Interviewer: What is the target?

Designer: Bacterial uL24, a protein of the large ribosomal subunit. The binder is an 82-residue minibinder.

Interviewer: The target sequence is MIKRGLAKERRKKFHIKKNDTVLVIAGDERGKRGRVLHVLHKHNSILIENVNFIRRSTKAKRVDQKGGIVEKEGPVRISNVMLVCTNCDRATRIAHKTLSDGRKVRICKKCGEMI

The binder starts as SKARARRMFEEYMREAKIEIRRVAREHGINPDAAVDYVESIARMFFEIRLRDVDSPASEQAAMDDIRELVQNLIEYLVRKAQ

Folding the sequences together gives this model.
């Protein structure tokens, strides 16, 4: 039965939003934390401030500027990050809960607080 | 079409660069540096989003995402400048 593996992969999806703090848990950027600047919804990727800089060379000898490498943040796969709970400041998985008024919220699995 | 989406992007970016420079000057940010930062990220993301453009609805969706991205980057630059 193949449904077991597919269900597990879907269950591990995170609902990452702009302004969340995330921790990179895999790859060359492992251990870095930053605020989410933008979410690429269709590509399961995010832009995190000060994380995953992509170097771009500039012309070295401009009349009014010096050349160099211009750095900008590149996309990070959402599977390579975990949400950092603002209440307990730990990287955490989340549970989804529907409040009695119909709102859906994210609950930190480590401290139980709403994120 | 992808060609139409590219024209929409270039038209938007021409106008957006004017706004980026204005905001940068208001907050003591080098206007040329601000434009270079925002435009380079926006172009990278546009090429990614362009892969999914196959209809007028998806052209508009791509541009809506780009507009949101540019706004988010401007807010970030302003926040960093304090």
């Amino acid at each position: 039965m193949i449904k077991r593996g597919l269900a597990k992969e879907r269950r591990k999806k995170f609902h990452i939003k702009k302004n969340d703090t995330v921790l990179v848990i895999a790859g060359d950027e492992r251990g870095k934390r930053g605020r989410v600047l933008h979410v690429l919804h269709k590509h399961n990727s995010i832009l995190i401030e000060n994380v995953n800089f992509i170097r771009r060379s500039t012309k070295a000898k401009r009349v009014d500027q010096k050349g160099g490498i211009v750095e900008k943040e590149g996309p990070v796969r959402i599977s390579n990050v975990m949400l950092v709970c603002t209440n307990c400041d730990r990287a955490t998985r989340i549970a989804h809960k529907t409040l009695s008024d119909g709102r859906k919220v994210r609950i930190c699995k480590k401290c139980g607080e709403m994120i | 079409s992808k060609a139409r989406a590219r024209r929409m992007f270039e038209e938007y970016m021409r106008e957006a660069k004017i706004e980026i420079r204005r905001v940068a000057r208001e907050h003591g940010i080098n206007p040329d540096a601000a434009v270079d930062y925002v435009e380079s990220i926006a172009r990278m993301f546009f090429e990614i989003r362009l892969r999914d453009v196959d209809s007028p609805a998806s052209e508009q969706a791509a541009m809506d995402d780009i507009r949101e991205l540019v706004q988010n980057l401007i807010e970030y630059l302003v926040r960093k400048a304090q």

Where do they meet?

Designer: The binder's second and third helices cover target strands bearing Leu37, His38, Leu40 and Leu47, and loops bearing Lys18, His43, Lys72 and Pro75. All structures and outcomes here are computed, not measured.

Interviewer: What does the mutation N72K do?

Designer: It is a large predicted loss. Binder Asn72, on helix 3, hydrogen-bonds to the target's Lys18, His38 and Leu37 backbone. With lysine, no reliable binding arrangement emerges. It probably cannot reproduce those bonds, and it brings positive charge toward Lys18.

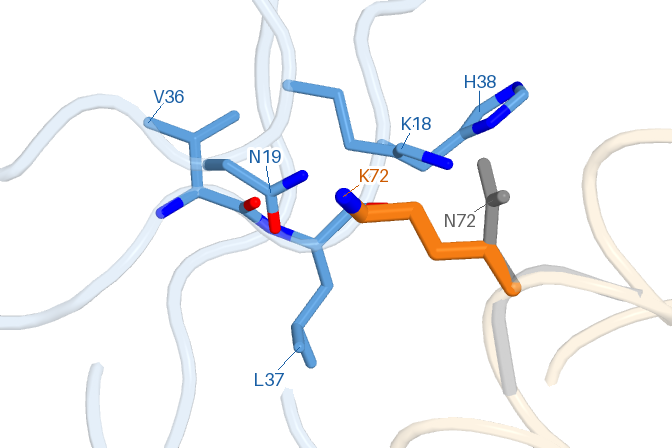
N72K overlaid on the earlier pose near target Lys18, Leu37 and His38, with the old side chain gray, the new orange and target residues blue. Here and below, any dashes link polar atoms that lie close in one sampled model; a bond that most other predictions lack is treated as absent in the text.

Interviewer: And I48N, on helix 2?

Designer: The calculation disfavors it. Binder Ile48 rests against target His43, while the asparagine variant has no dependable placement. A nonpolar surface seems to suit this spot better than an amide.

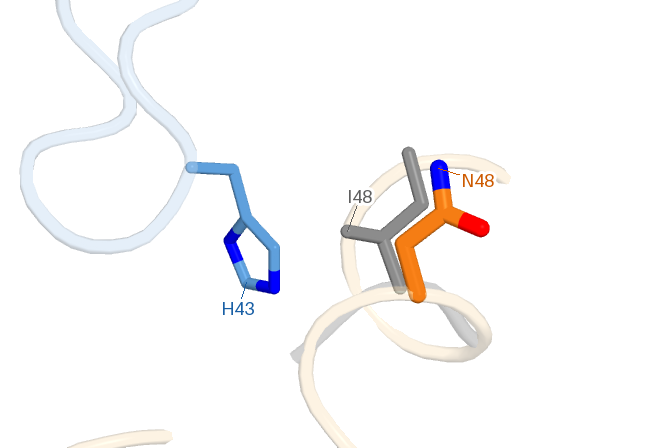
I48N overlaid on the earlier pose beside target His43.

Interviewer: What about D52S?

Designer: The prediction is about level, so Asp52 stays. Serine keeps its hydrogen bond to target His43, suggesting that the negative charge is dispensable. Elsewhere, binder Asp65 loses its bond to target His38.

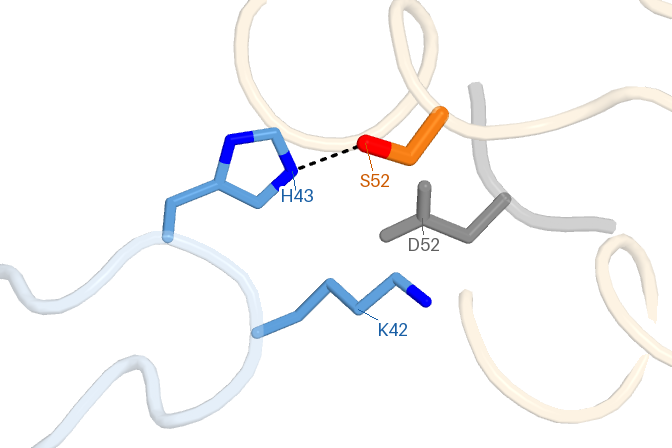
D52S with target Lys42 and His43.

Interviewer: How does R49Q fare?

Designer: It is a predicted gain and becomes the baseline. Binder Arg49, on helix 2, sits near target Lys42, positive against positive. Neutral glutamine removes that pairing and settles against target Leu40 and His43. Both effects may contribute.

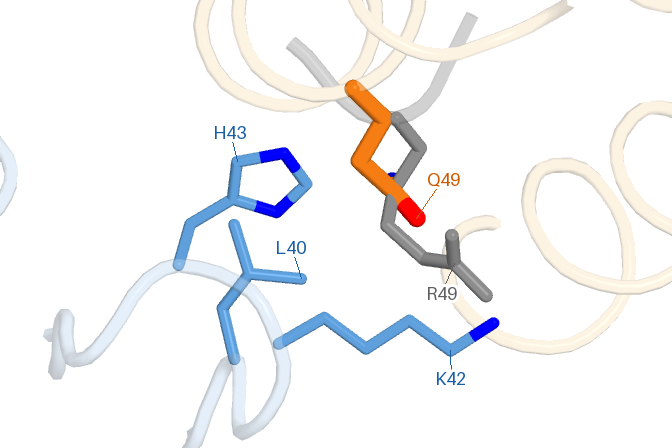
R49Q with target Leu40, Lys42 and His43.

Interviewer: What happens with E68R, on helix 3?

Designer: That is expected to hurt. Binder Glu68 lies against target His38, which arginine only grazes. Binder Ser40 gains a hydrogen bond to target Arg56, but binder Tyr76 loses one to target Glu73. The thinner His38 contact may be the cost.

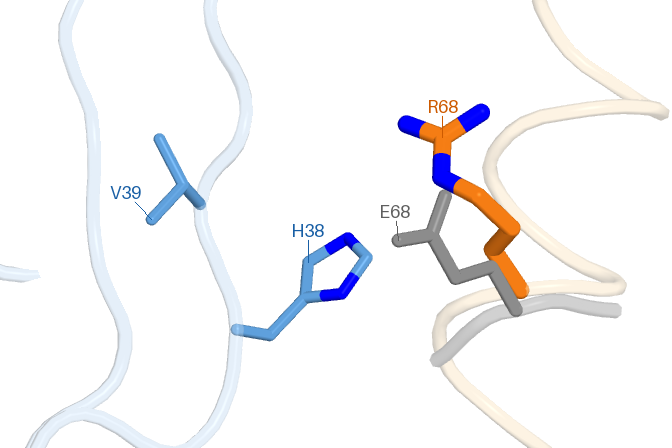
E68R with target His38 and Val39.

Interviewer: And its neighbor, with L69I?

Designer: By the model, that is much less likely to bind. Both side chains touch target His38, though binder Arg79 stops leaning on target Arg35. The contacts hardly explain so large a drop. Isoleucine branches closer to the backbone, which may fit this helix poorly.

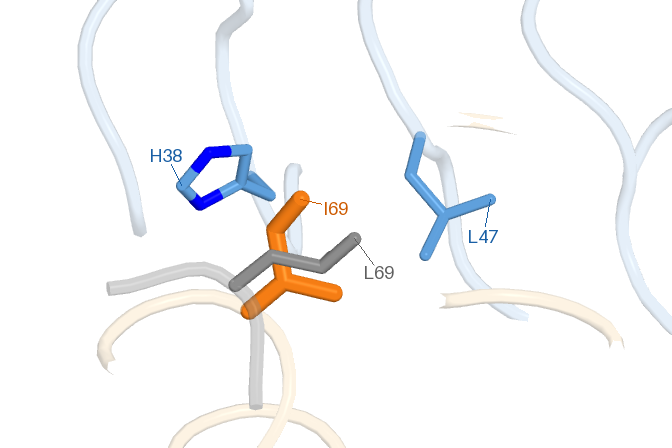
L69I with target His38 and Leu47.

Interviewer: What comes of the step N72Y/Y76H?

Designer: It is strongly disfavored by the calculation. The baseline has Asn72's hydrogen bonds, plus binder Tyr76 lying against target Leu37 and Glu49 and bonding to target Glu73. The variant finds no trustworthy placement, and the two mutations' effects cannot be separated.

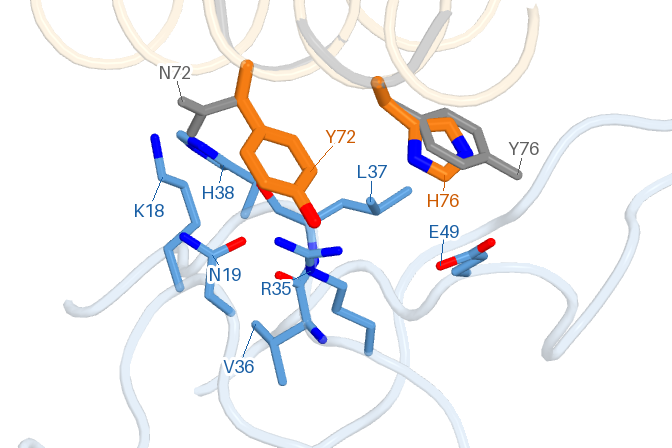
N72Y/Y76H overlaid on the earlier pose near target Lys18, Leu37, His38 and Glu49.

Interviewer: How about D52H?

Designer: A predicted loss. Histidine touches target His43 without aspartate's hydrogen bond. Binder Gln49 also loses contact with His43, and binder Ile41 with target Leu47. Since serine is tolerated, a small hydrogen-bonding group seems to suit position 52.

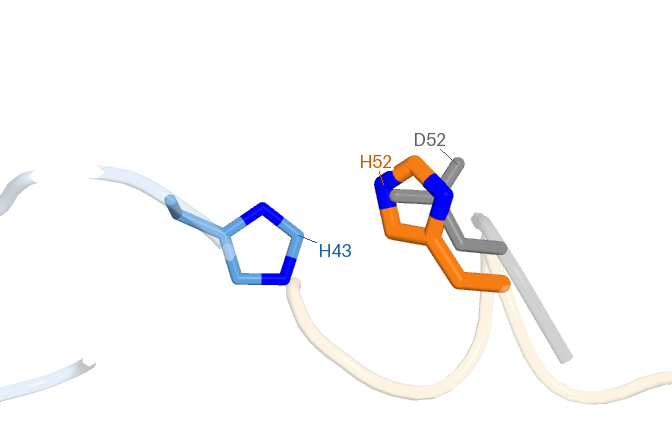
D52H beside target His43.

Interviewer: And N72Q?

Designer: It is expected to hurt badly. Glutamine keeps the amide and adds just one carbon, yet the model cannot place the binder with confidence. Bonding to target Lys18, Leu37 and His38 together probably requires asparagine's exact reach, which lysine and tyrosine also exceed.

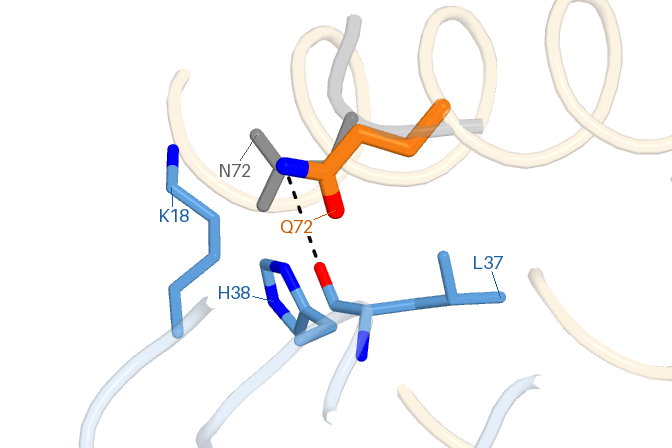
N72Q with target Lys18, Leu37 and His38.

Interviewer: What does M44T do on helix 2?

Designer: The calculation is essentially indifferent, so Met44 remains. Methionine touches target Ile54, whereas threonine touches target Pro75. One contact may make up for the other.

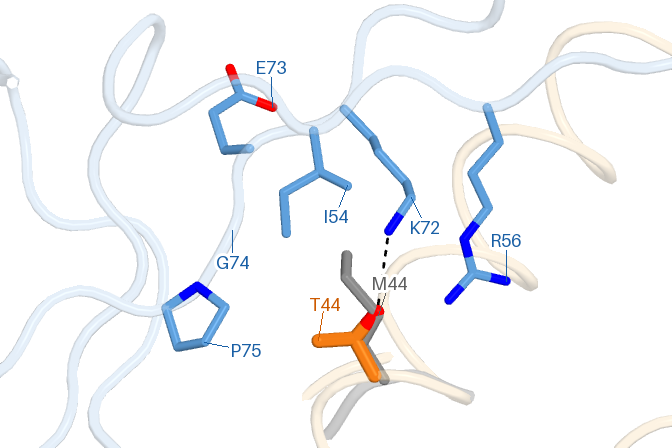
M44T with target Ile54, Gly74 and Pro75.

Interviewer: What about A33E/E39K, on the same helix?

Designer: The calculation favors the pair, and both enter the baseline. Neither position holds a consistent target contact before or after, although binder Met44 gains one with target Gly74. The effect may be indirect, and neither mutation can be credited alone.

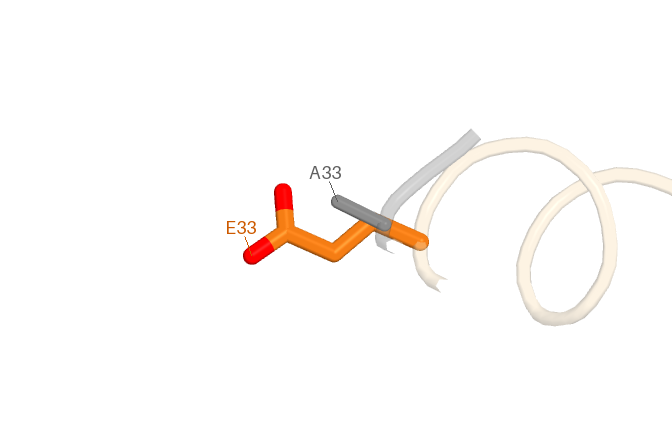
A33E, with no target residue close enough to draw.

Interviewer: How does I41E turn out?

Designer: It brings a large predicted loss. Binder Ile41, on helix 2, nestles against target Leu47 and Lys72, and with glutamate the placement becomes uncertain. The nearby lysine might seem inviting, but burying a charge against leucine is probably too costly.

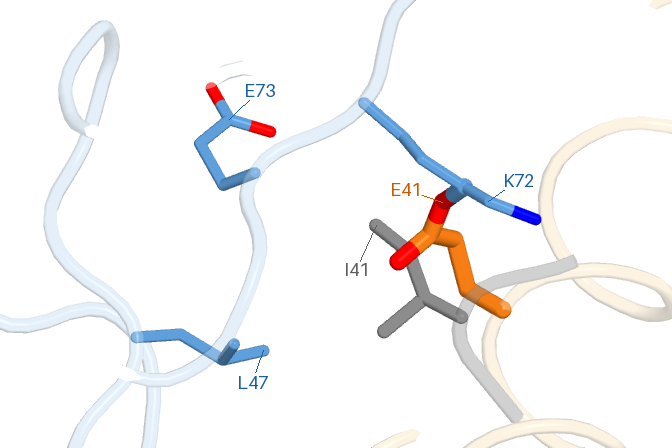
I41E with target Leu47, Lys72 and Glu73.

Interviewer: And I41L?

Designer: The model rates it less likely to bind. Leucine keeps target Leu47 but trades target Lys72 for Phe53, and the binder shifts. Binder Asp36 loses its salt bridge to Lys72, and binder Tyr37 loses its Lys72 contact and its hydrogen bond to target Glu73. Shape appears to matter alongside hydrophobicity.

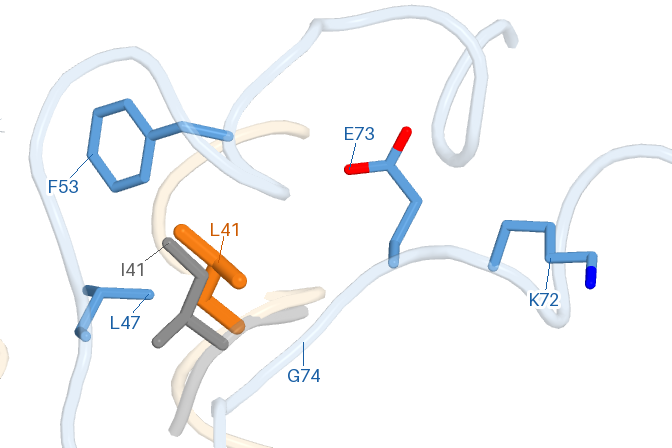
I41L with target Leu47, Phe53 and Lys72.

Interviewer: What about K80R, on helix 3?

Designer: The prediction hardly moves, and Lys80 is kept. It has no stable target contact, and arginine merely brushes target Ile69, consistent with a peripheral position.

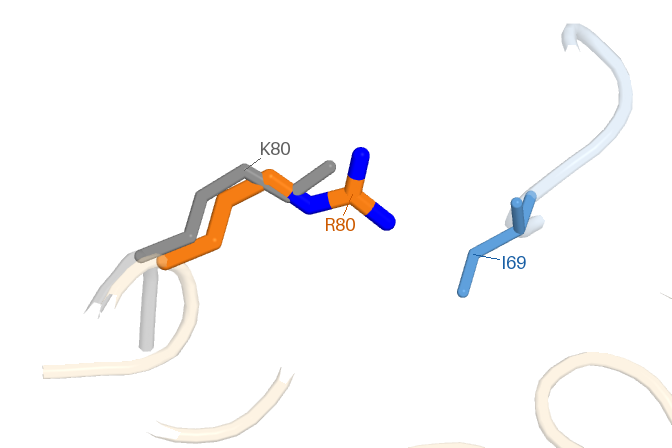
K80R near target Ile69.

Interviewer: And D65Y?

Designer: That variant is far less likely to bind, by the model. Binder Asp65, on helix 3, hydrogen-bonds to target His38 and touches target Leu40. Tyrosine leaves no convincing arrangement. Its bulk is a plausible cause, since that bond also disappears with D52S at little cost.

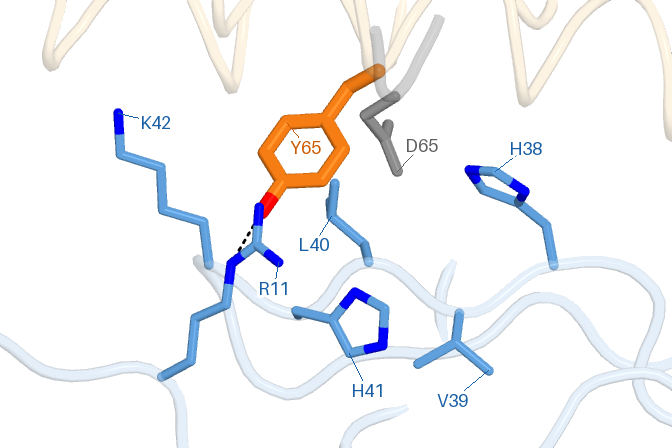
D65Y with target His38, Leu40 and neighboring residues.

Interviewer: What does S40G do?

Designer: It is expected to help, and it joins the baseline. Binder Ser40, on helix 2, presses against target Lys72, while glycine scarcely reaches it. Glycine usually destabilizes helices, but here it may give the target's loop room. The contacts alone do not explain the gain.

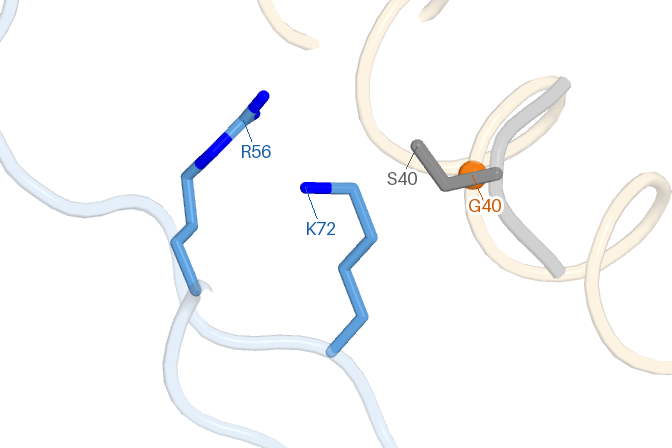
S40G with target Arg56 and Lys72.

Interviewer: How about M44I/L73Y?

Designer: The calculation weighs heavily against it. Binder Met44 covers target Ile54, Gly74 and Pro75, while binder Leu73, on helix 3, just skims target Leu47. The variant has no reliable placement. Branching at 44 or bulk at 73 could be responsible, though branched threonine is tolerated at 44 on an earlier baseline.

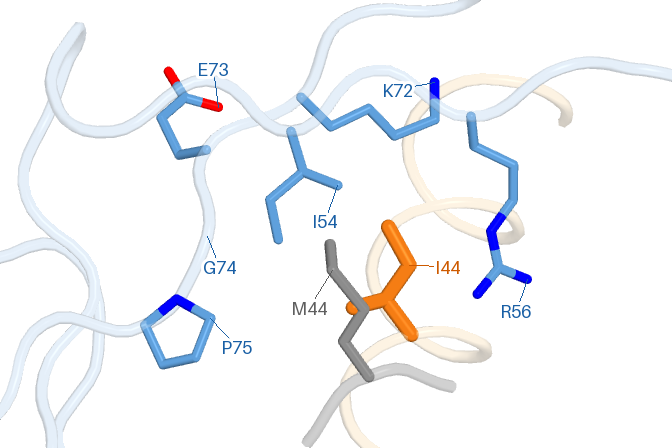
M44I with target Ile54, Gly74 and Pro75.

Interviewer: And I48E?

Designer: The predicted loss is large. In this baseline, binder Ile48 contacts target Leu40, His43 and Pro75. With glutamate, those give way to a backbone hydrogen bond to His43. Together with the asparagine result, this suggests that the patch needs a hydrophobic partner.

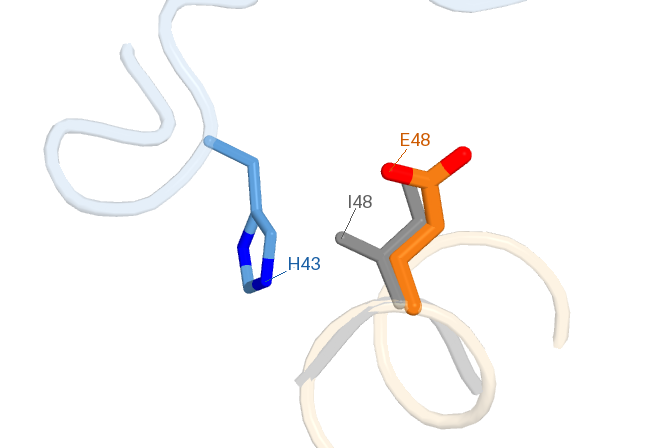
I48E beside target His43, with the old binder overlaid on the new pose.

Interviewer: What happens with E68H?

Designer: It is disfavored by the calculation. Histidine, like arginine, makes only glancing contact with target His38, and binder Asp65 loses touch with target Leu40. Glutamate apparently fits against His38 better than either replacement.

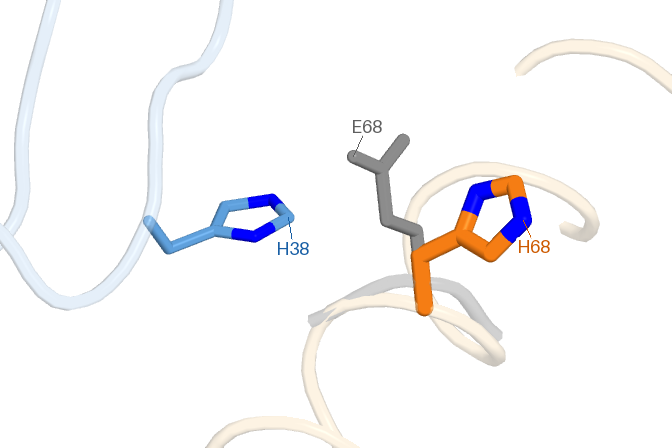
E68H beside target His38.

Interviewer: Which design is best overall?

Designer: The one carrying A33E/E39K/S40G/R49Q. It is strongly favored over the start by the calculation, and its predicted interface is confident.

Its sequence is SKARARRMFEEYMREAKIEIRRVAREHGINPDEAVDYVKGIARMFFEIQLRDVDSPASEQAAMDDIRELVQNLIEYLVRKAQ

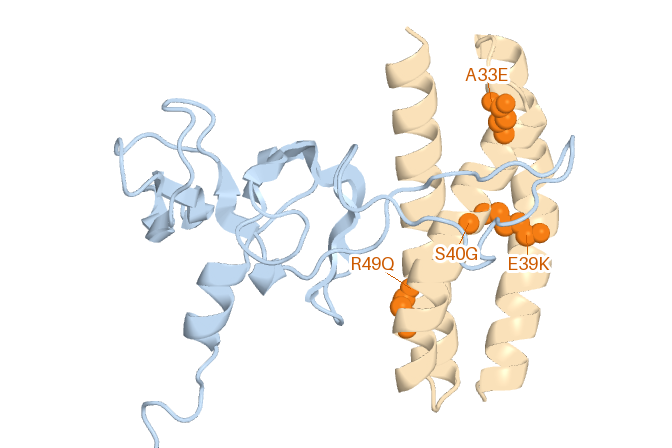
The final complex, with the target pale blue, the binder pale orange and side chains that differ from the start as orange spheres.

Interviewer: So what does this target want from a binder?

Designer: On helix 2, the predictions favor a hydrophobic face, with isoleucine at 41 against target Leu47 and isoleucine at 48 against target Leu40, His43 and Pro75. Binder Tyr37 and Phe45 extend that face, though neither is varied. They also favor glycine at 40, neutral glutamine at 49 and a small hydrogen-bonding side chain at 52, while 44 accepts methionine or threonine. Glu33 and Lys39 are supported only as a pair.

On helix 3, they favor Asp65, Glu68 and Leu69 around target Leu40 and His38, and especially Asn72, which bonds to target Lys18, Leu37 and His38. Binder Tyr76 rests on target Leu37, and binder Glu75 and Arg79 form salt bridges to target Lys18 and Glu49, respectively, but none is tested alone.

The predictions argue against polar replacements at 41 and 48, arginine at 49, bulky rings at 52 and 65, and longer side chains at 72. They also discourage swapping leucine and isoleucine at 41 or 69, where similar chemistry is not enough.